Scientist: The target is a CMP/dCMP-type deaminase domain-containing protein from Gammaproteobacteria: MMHTTIPLPDWLETLNRQSAPFASTRDAMAFVLAAASHNSGDGGGPFAAAVLDANLNLVAVGVNRVVAAQGSILHAEMVALLLAQQRLGSHDLASHGHFTLVTSCAPCAMCLGAIPFSGVQRVVCGARGEDAEAIGFDEGDKPDSWAQKLIDRGIAVELDVARDSAVAVLAEYRERGGVVY

The starting nanobody, numbered sequentially along its chain, is: QVQLQESGGGLVQAGDSLRLSCAASGRLFLVKMLGWFRQAPGKEREFVAGISVSDGSTHYADFVKGRFTISRDNVKNTVYLQMNSLKPEDTAVYYCAASYMLLFPRGGEAYLYWGQGTQVTVSS

Co-folded model of the target and the binder:
């Protein structure tokens, strides 16, 4: 049996052990944006995402490790979903309750494709895809109606949560000369 | 989450001094900067002073240079704003704020947590 390890930073493990519930999805977004900013100072991209349960407890938080771990699939949403599913022992989070994905930026085409299979029932986004593209990131080809397509599948979508703050994280990354892809 | 609680506001006369405090608690691991903003009636919120959590470096808005001093007690996780030689123009609600940005931010959008504010009124 082949065993594959994804190297994640130790400080992310520390964040994943926290158990205090958030007061709101807005407060959870602030935490996600803080993780994104910290990750951009630790060899990663300026993106983070968290999976929350129905009581707003953190199930898992992920950050972008595409360059740091040399894996193109290691977007923040992908890491967060993988960690949450491993923690709960299920490829389908819906089998364990009601879950929300809070992401610092609207999903790229890859992450958009992953979300319906994950079992989350709600996605909360900070920055928009055009905000990431404005600093040079490739968000891939996704339909203009991507949010409605998730809604049609029973997945609620909330956009622009703390968007100005989310854009500030992206702008800082560009100002510091961060690698884009 | 991060909770910020200001105290020390009040009514004073022009020329008086006042010391504001901000107690920070919660998930402080990722906080990089703590700062003070103020908002007078009908005006936009403006940066007053900031202090880096990592090295203690301080930054001040031009209008408060020489009159206000920001400081921090790492043990208590408390930030202070010592305001001397107060003027009626300093009348405002003063807010404590926390930023997770790596570079020093002066814009409010880079501060993710805010206190509820404390009123400072300077009468002539």
């Amino acid at each position: 049996m082949m065993h594959t390890t994804i190297p994640l930073p130790d400080w992310l493990e520390t964040l994943n052990r926290q158990s205090a519930p958030f007061a709101s999805t807005r407060d959870a977004m602030a935490f996600v944006l803080a993780a994104a900013s910290h990750n951009s100072g630790d060899g990663g991209g300026p993106f983070a995402a968290a999976v929350l349960d129905a009581n707003l407890n953190l199930v898992a938080v992920g950050v972008n490790r595409v360059v740091a771990a040399q894996g193109s699939i290691l977007h923040a949403e992908m890491v967060a979903l993988l960690l949450a599913q491993q923690r709960l022992g299920s490829h389908d989070l819906a089998s364990h309750g009601h879950f929300t994905l809070v992401t610092s930026c609207a999903p790229c085409a890859m992450c958009l494709g992953a979300i319906p299979f994950s079992g989350v029932q709600r996605v909360v986004c900070g920055a928009r895809g055009e905000d990431a593209e404005a600093i040079g990131f490739d968000e891939g080809d996704k339909p203009d109606s991507w949010a409605q397509k998730l809604i049609d599948r029973g997945i609620a979508v909330e956009l622009d949560v703390a968007r100005d703050s989310a854009v500030a994280v992206l702008a800082e990354y560009r100002e510091r000369g961060g690698v884009v892809y | 989450q991060v909770q910020l609680q200001e105290s020390g506001g009040g009514l004073v006369q022009a020329g008086d001094s006042l010391r504001l405090s901000c107690a920070a608690s919660g998930r402080l691991f990722l906080v990089k900067m703590l700062g003070w903003f103020r908002q007078a009636p009908g005006k936009e919120r403006e940066f007053v002073a900031g202090i880096s959590v990592s090295d203690g470096s301080t930054h001040y808005a031009d209008f408060v240079k020489g009159r206000f001093t920001i400081s921090r007690d790492n043990v208590k996780n408390t930030v202070y704003l010592q305001m001397n030689s107060l003027k009626p123009e300093d009348t405002a609600v003063y807010y404590c704020a926390a930023s997770y940005m790596l570079l020093f931010p002066r814009g409010g959008e880079a501060y993710l947590y805010w206190g509820q504010g404390t009123q400072v009124t300077v009468s002539s």

Colleague: All structures and binding effects here are computed estimates, with no experimental test behind them.

Scientist: What does Tyr100Arg do in the binder's CDR3?

Colleague: It makes a far poorer predicted binder. Tyr100 rests against target Ala34 and makes a backbone hydrogen bond to Ser37. With arginine, no reliable binding arrangement emerges. A charge may be hard to accommodate beside that nonpolar alanine. The starting design remains the current lead.

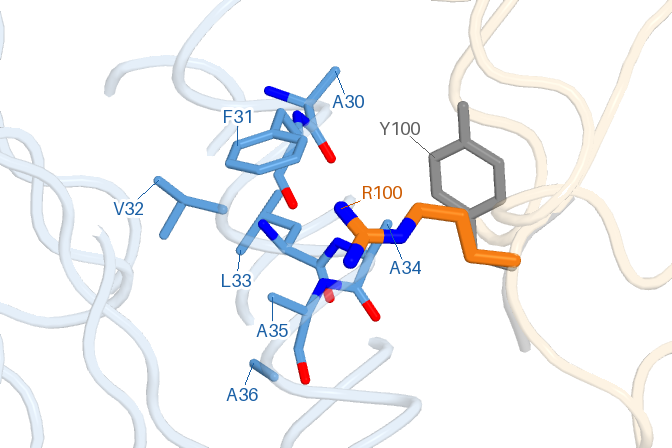
Tyr100Arg is overlaid on the earlier pose, with the old side chain gray, the new one orange and target residues Ala30 through Ala36 blue. These views use one predicted model apiece and draw its polar contacts as dashes; the discussion ignores those that don't recur across predictions.

Scientist: What about Met101Leu, next door?

Colleague: That candidate underperforms in silico. Both side chains touch target Ala168, Val169 and Glu172, and binder Arg27 even gains contact with target Leu15. The contacts don't explain the loss, though flexible methionine may fit this helix better than branched leucine.

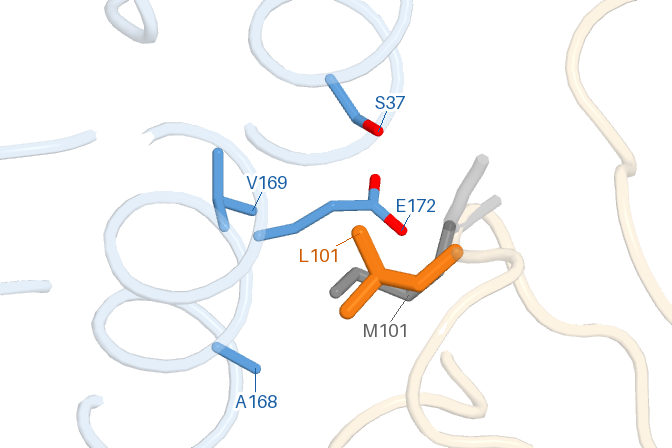
Met101Leu is shown with target Ala168, Val169 and Glu172.

Scientist: And Lys32Leu in CDR1?

Colleague: It is expected to reduce affinity sharply. Lys32 hydrogen-bonds to target His38, which a leucine side chain cannot do. The binder's placement becomes uncertain, suggesting that this polar link helps anchor it.

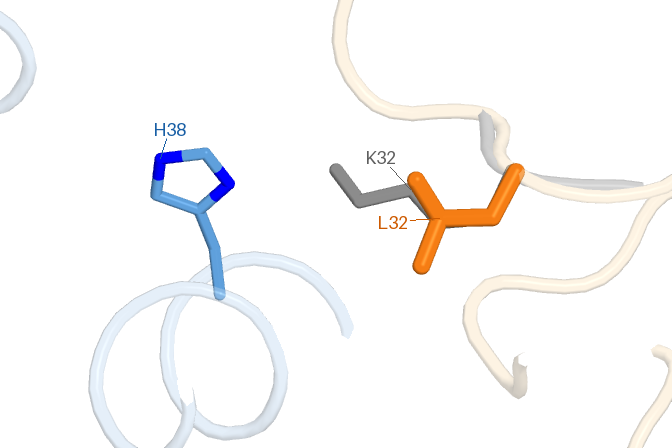
Lys32Leu is overlaid on the earlier pose beside target His38.

Scientist: How does Tyr100Leu fare?

Colleague: It is predicted to be very harmful, leaving no dependable model of the complex. Leucine could in principle cover target Ala34 as tyrosine does, so hydrophobicity alone seems insufficient here.

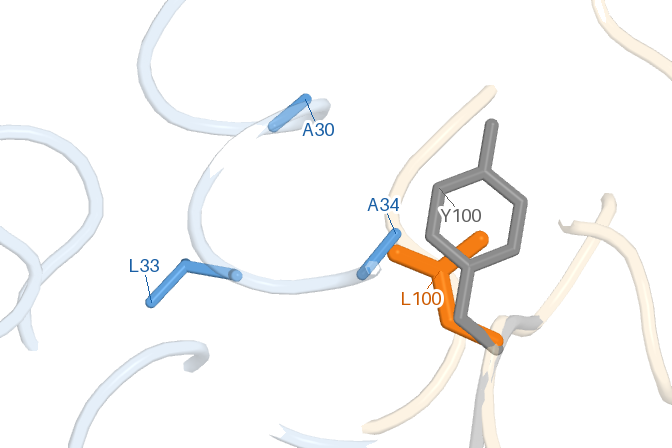
Tyr100Leu is overlaid on the earlier pose near target Ala30, Leu33 and Ala34.

Scientist: Suppose Leu30Trp, Tyr100Ile and Leu112Pro come together?

Colleague: The candidate underperforms badly in silico. In the current lead, CDR1's Leu30 nestles against target Leu15, Ala34 and His38, while CDR3's Leu112 meets target Ala30 and Leu33. The new contacts cannot be assigned reliably. Tryptophan might crowd the site or proline distort the loop, but no edit can be singled out.

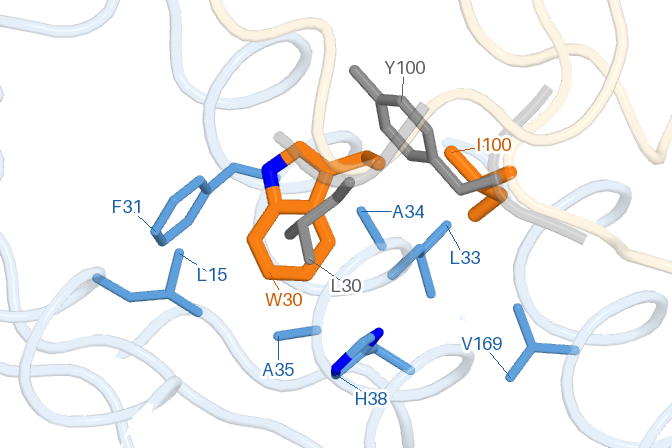
Leu30Trp and Tyr100Ile appear with target Leu15, Leu33, Ala34 and His38.

Scientist: What does Leu30Met do alone?

Colleague: It gives a poorer predicted binder. Methionine reaches the same target residues, Leu15, Ala34 and His38, so the contacts offer no explanation. Leucine's shape may simply suit this patch better.

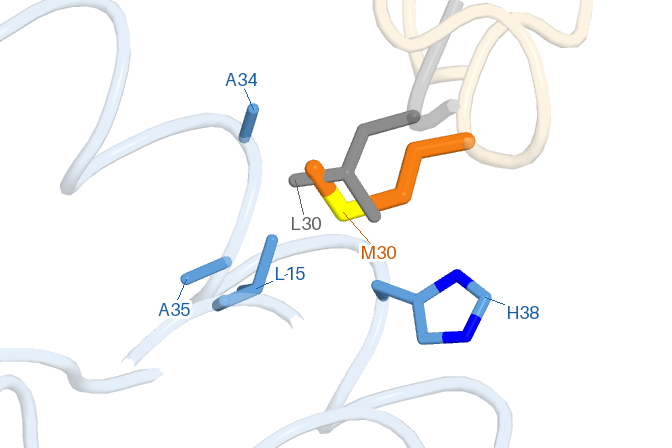
Leu30Met is shown with target Leu15, Ala34 and His38.

Scientist: And Leu102Arg in CDR3?

Colleague: That edit is expected to reduce affinity. The backbone hydrogen bond to target Glu172 survives, but the new positive charge lies near target Arg176. Repulsion plausibly outweighs a hydrogen bond gained between binder Gln1 and the backbone of target Pro21.

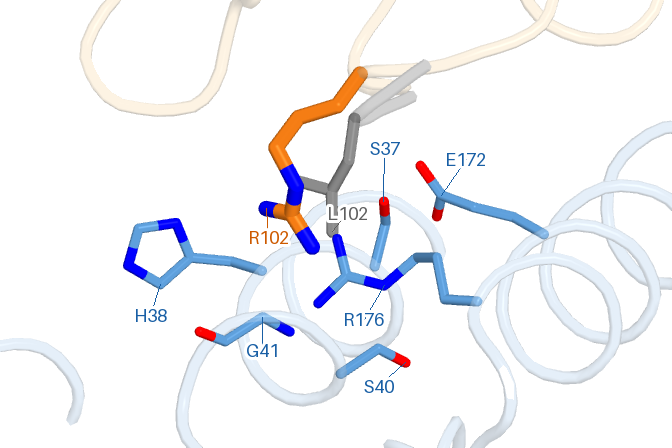
Leu102Arg appears with target Ser37, His38, Glu172 and Arg176.

Scientist: What happens with Arg27Asn in CDR1?

Colleague: It is predicted to be harmless, with no clear benefit. Asparagine's amide preserves the hydrogen bond to target Gln18 but loses arginine's packing there, while binder Tyr100 gains a hydrogen bond to the backbone of target Ser165. The charge at position 27 therefore seems dispensable. The starting design is still the current lead.

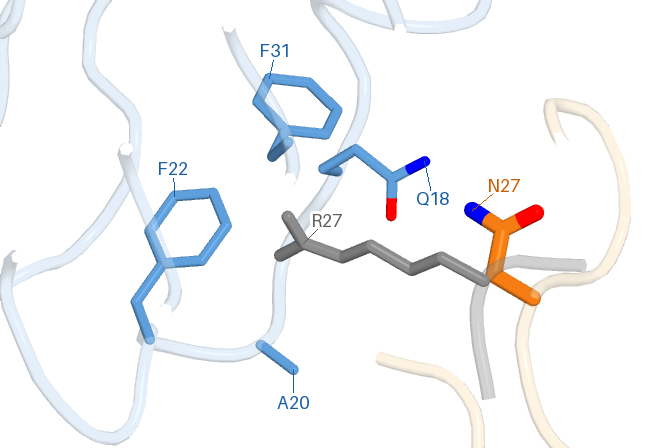
Arg27Asn is shown with target Gln18, Ala20, Phe22 and Phe31.

Scientist: How about Arg27Leu, Tyr100Ser and Leu103Gln together?

Colleague: This candidate outperforms in silico and becomes the current lead, carrying all three edits forward. Leu27 touches target Gln18 without the former hydrogen bond. Ser100 stays against target Ala34 but lacks the backbone bond to Ser37. In CDR3, Gln103 retains the backbone bond to target Glu172 and contact with Arg176, while shedding leucine's packing against Glu172 and Glu175.

Elsewhere, binder Leu112 gains contact with target Ala34, and binder Tyr113 shifts there from target Ala30. Perhaps serine lets the loop settle closer, or glutamine suits its charged surroundings, but the credit belongs to the combination.

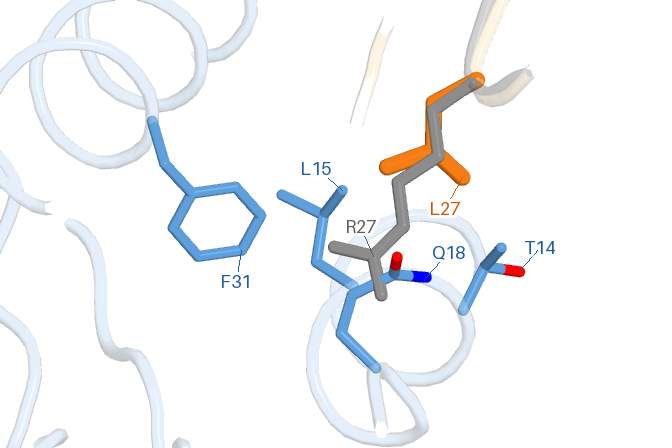
Arg27Leu appears near target Leu15, Gln18 and Phe31, with the old binder overlaid on the new pose.

Scientist: From there, what do Leu30Tyr, Ser100Pro and Leu102Tyr do?

Colleague: Predicted binding is essentially unchanged, so the current lead stays. The binder sits differently: Tyr30 keeps target Ala34, trades His38 for Ala30, Leu33 and Ser37, and hydrogen-bonds to that serine. Pro100 still touches target Ala34, but Tyr102 has no lasting partner, losing target Glu172 and Arg176. Gains on one helix may offset losses on the other.

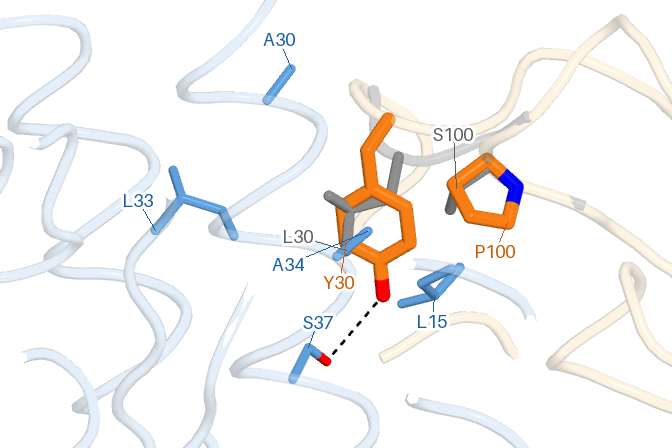
Leu30Tyr and Ser100Pro appear near target Ala30, Leu33, Ala34 and Ser37, with the old binder overlaid on the new pose.

Scientist: What about Tyr113Trp in CDR3?

Colleague: It is expected to enhance affinity, and it joins the current lead. Tryptophan lies against target Ala34 as tyrosine does, but offers a broader nonpolar face. Binder Leu27 now reaches target Phe31, binder Ser100 hydrogen-bonds to target Ser37, and binder Leu102 leans on target Glu172. The larger ring may improve how the whole interface seats.

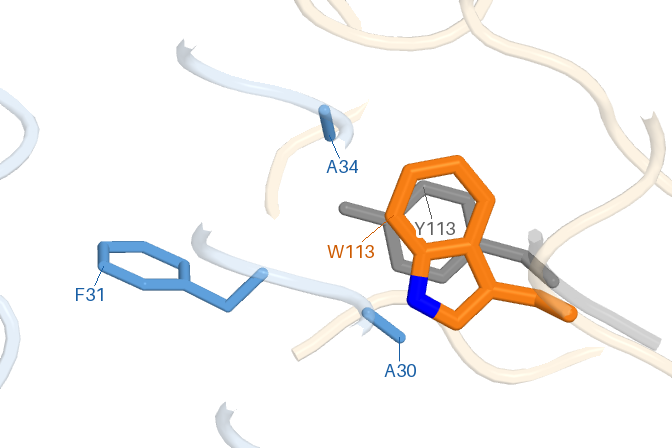
Tyr113Trp is shown with target Ala30, Phe31 and Ala34.

Scientist: And Leu27Lys with Ser100Asn and Met101Lys?

Colleague: Together they are predicted to be very harmful. No trustworthy complex emerges. Lysines replace nonpolar side chains facing target Phe31 and the Ala168–Val169 patch, where burying charge could be costly, and asparagine may disturb serine's bond to target Ser37. This candidate cannot separate those effects.

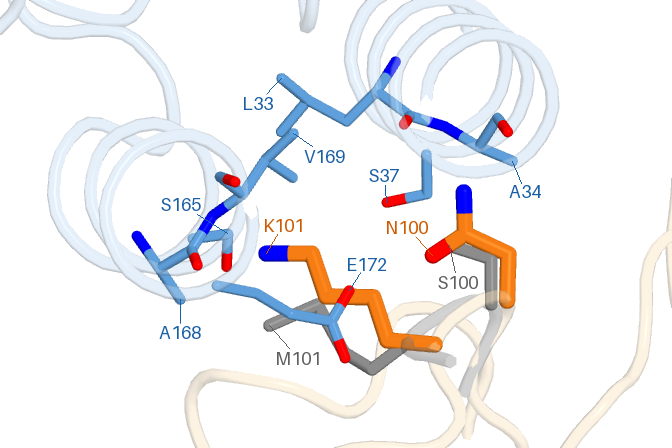
Met101Lys and Ser100Asn are overlaid on the earlier pose near target Ala34, Ser37, Ala168, Val169 and Glu172.

Scientist: How do Leu30Ile, Glu109Tyr and Leu112Pro fare?

Colleague: They yield a much poorer predicted binder, whose position on the target is unclear. In the current lead, CDR3's Glu109 touches target Asp164 and makes a backbone hydrogen bond to Ser165, while both leucines meet the helix around target Ala34. Leu112Pro again appears in a heavy loss, and proline restricts the backbone, but altered branching at 30 or bulk at 109 could also be responsible.

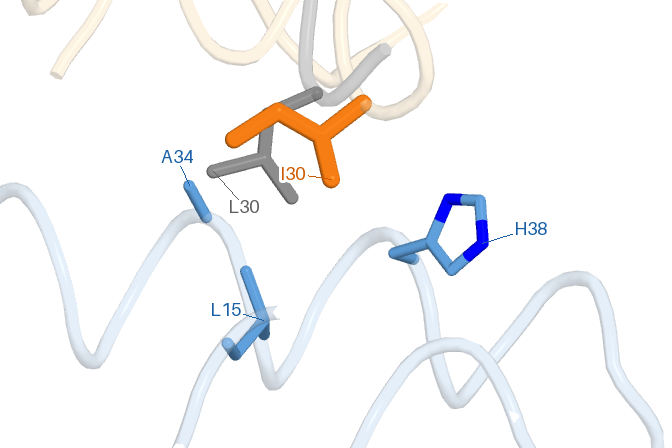
Leu30Ile is shown with target Leu15, Ala34 and His38.

Scientist: What comes of Met101Phe, Leu102Arg and Trp113Tyr?

Colleague: The candidate underperforms in silico. Phe101 and Tyr113 keep their predecessors' partners. Arg102 adds a hydrogen bond to the backbone of target Ser37 but again approaches target Arg176. Binder Ser100 loses target Ala34 and swaps its bond to Ser37 for a backbone one, while binder Gln103 loses its bond to target Glu172. The earlier single edits cast suspicion on Arg102 and Tyr113, leaving phenylalanine's own effect unknown.

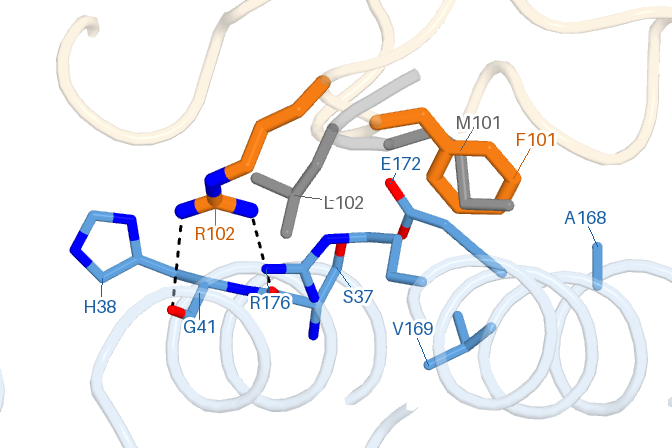
Leu102Arg and Met101Phe appear with target Ser37, Val169, Glu172 and Arg176.

Scientist: And Leu27Tyr, Leu102Thr and Leu112Lys?

Colleague: Expected affinity drops steeply, and the binder cannot be placed with confidence. These leucines cover, respectively, target Phe31, the Glu172 and Arg176 side chains, and the patch of Ala30, Leu33 and Ala34. Lysine looks especially ill suited to that nonpolar patch, though the edits are not isolated.

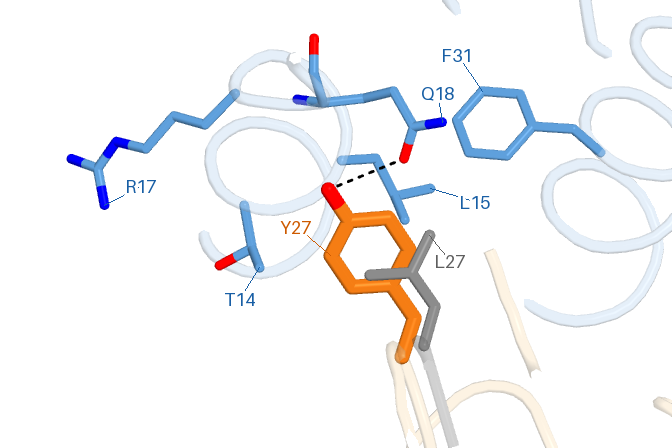
Leu27Tyr is shown with target Leu15, Gln18 and Phe31.

Scientist: What does Met101Lys do by itself?

Colleague: It is predicted to be strongly harmful. Lysine still touches target Glu172 but loses methionine's contacts with Ala168 and Val169. The nearby opposite charge apparently cannot repay the lost hydrophobic packing.

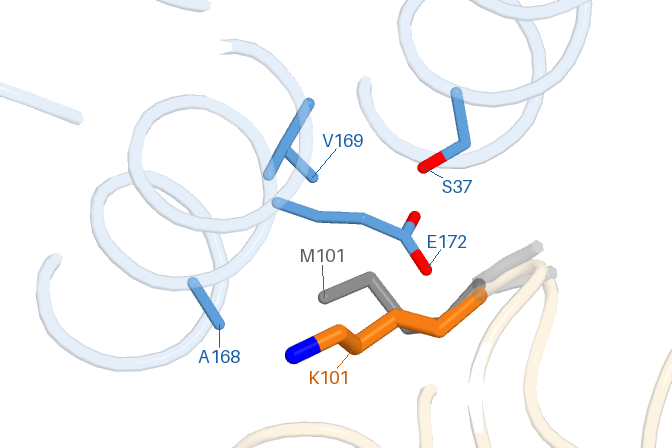
Met101Lys appears with target Ala168, Val169 and Glu172.

Scientist: Which design is best overall?

Colleague: The one carrying Arg27Leu, Tyr100Ser, Leu103Gln and Tyr113Trp. It is a far better predicted binder than the start, with a confidently modeled interface. Its sequence is: QVQLQESGGGLVQAGDSLRLSCAASGLLFLVKMLGWFRQAPGKEREFVAGISVSDGSTHYADFVKGRFTISRDNVKNTVYLQMNSLKPEDTAVYYCAASSMLQFPRGGEAYLWWGQGTQVTVSS

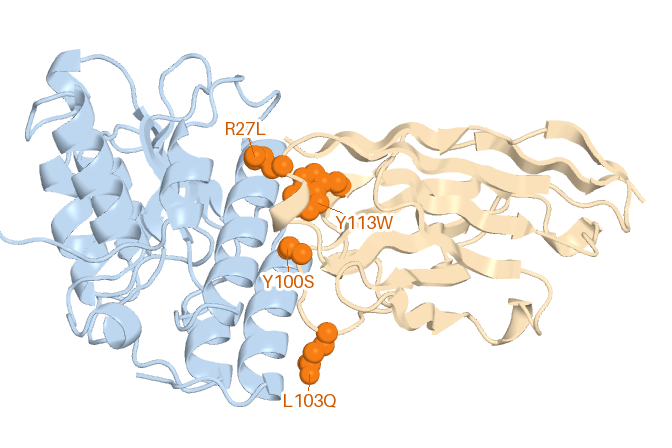
The final complex shows the target in pale blue and the binder in pale orange, with side chains that differ from the start as orange spheres.

Scientist: So what does this target want from a binder?

Colleague: The predictions favor closely fitting nonpolar side chains on its helices, supported by hydrogen bonds. Around target Ala34, that means binder Leu30, Leu112 and a broad ring, Trp113. Nearby, binder Phe29 covers target Trp11, Leu15 and His38, and binder Lys32 bonds to that histidine. Across target Ala168 and Val169, flexible Met101 is preferred to leucine or lysine. Binder Leu102 and Gln103 hold target Glu172 through backbone bonds while presenting uncharged side chains to Arg176.

Binder position 27 is more tolerant, with leucine against target Phe31 in the best design. Position 100 follows no simple size rule: serine bonds to target Ser37 in that design, yet tyrosine and proline are accommodated in others. The predictions argue against arginine or leucine replacing Tyr100, leucine at 32, methionine at 30, and positive charge at 101 or 102. Proline or lysine at 112 also warrants caution, although that evidence comes only from combined edits.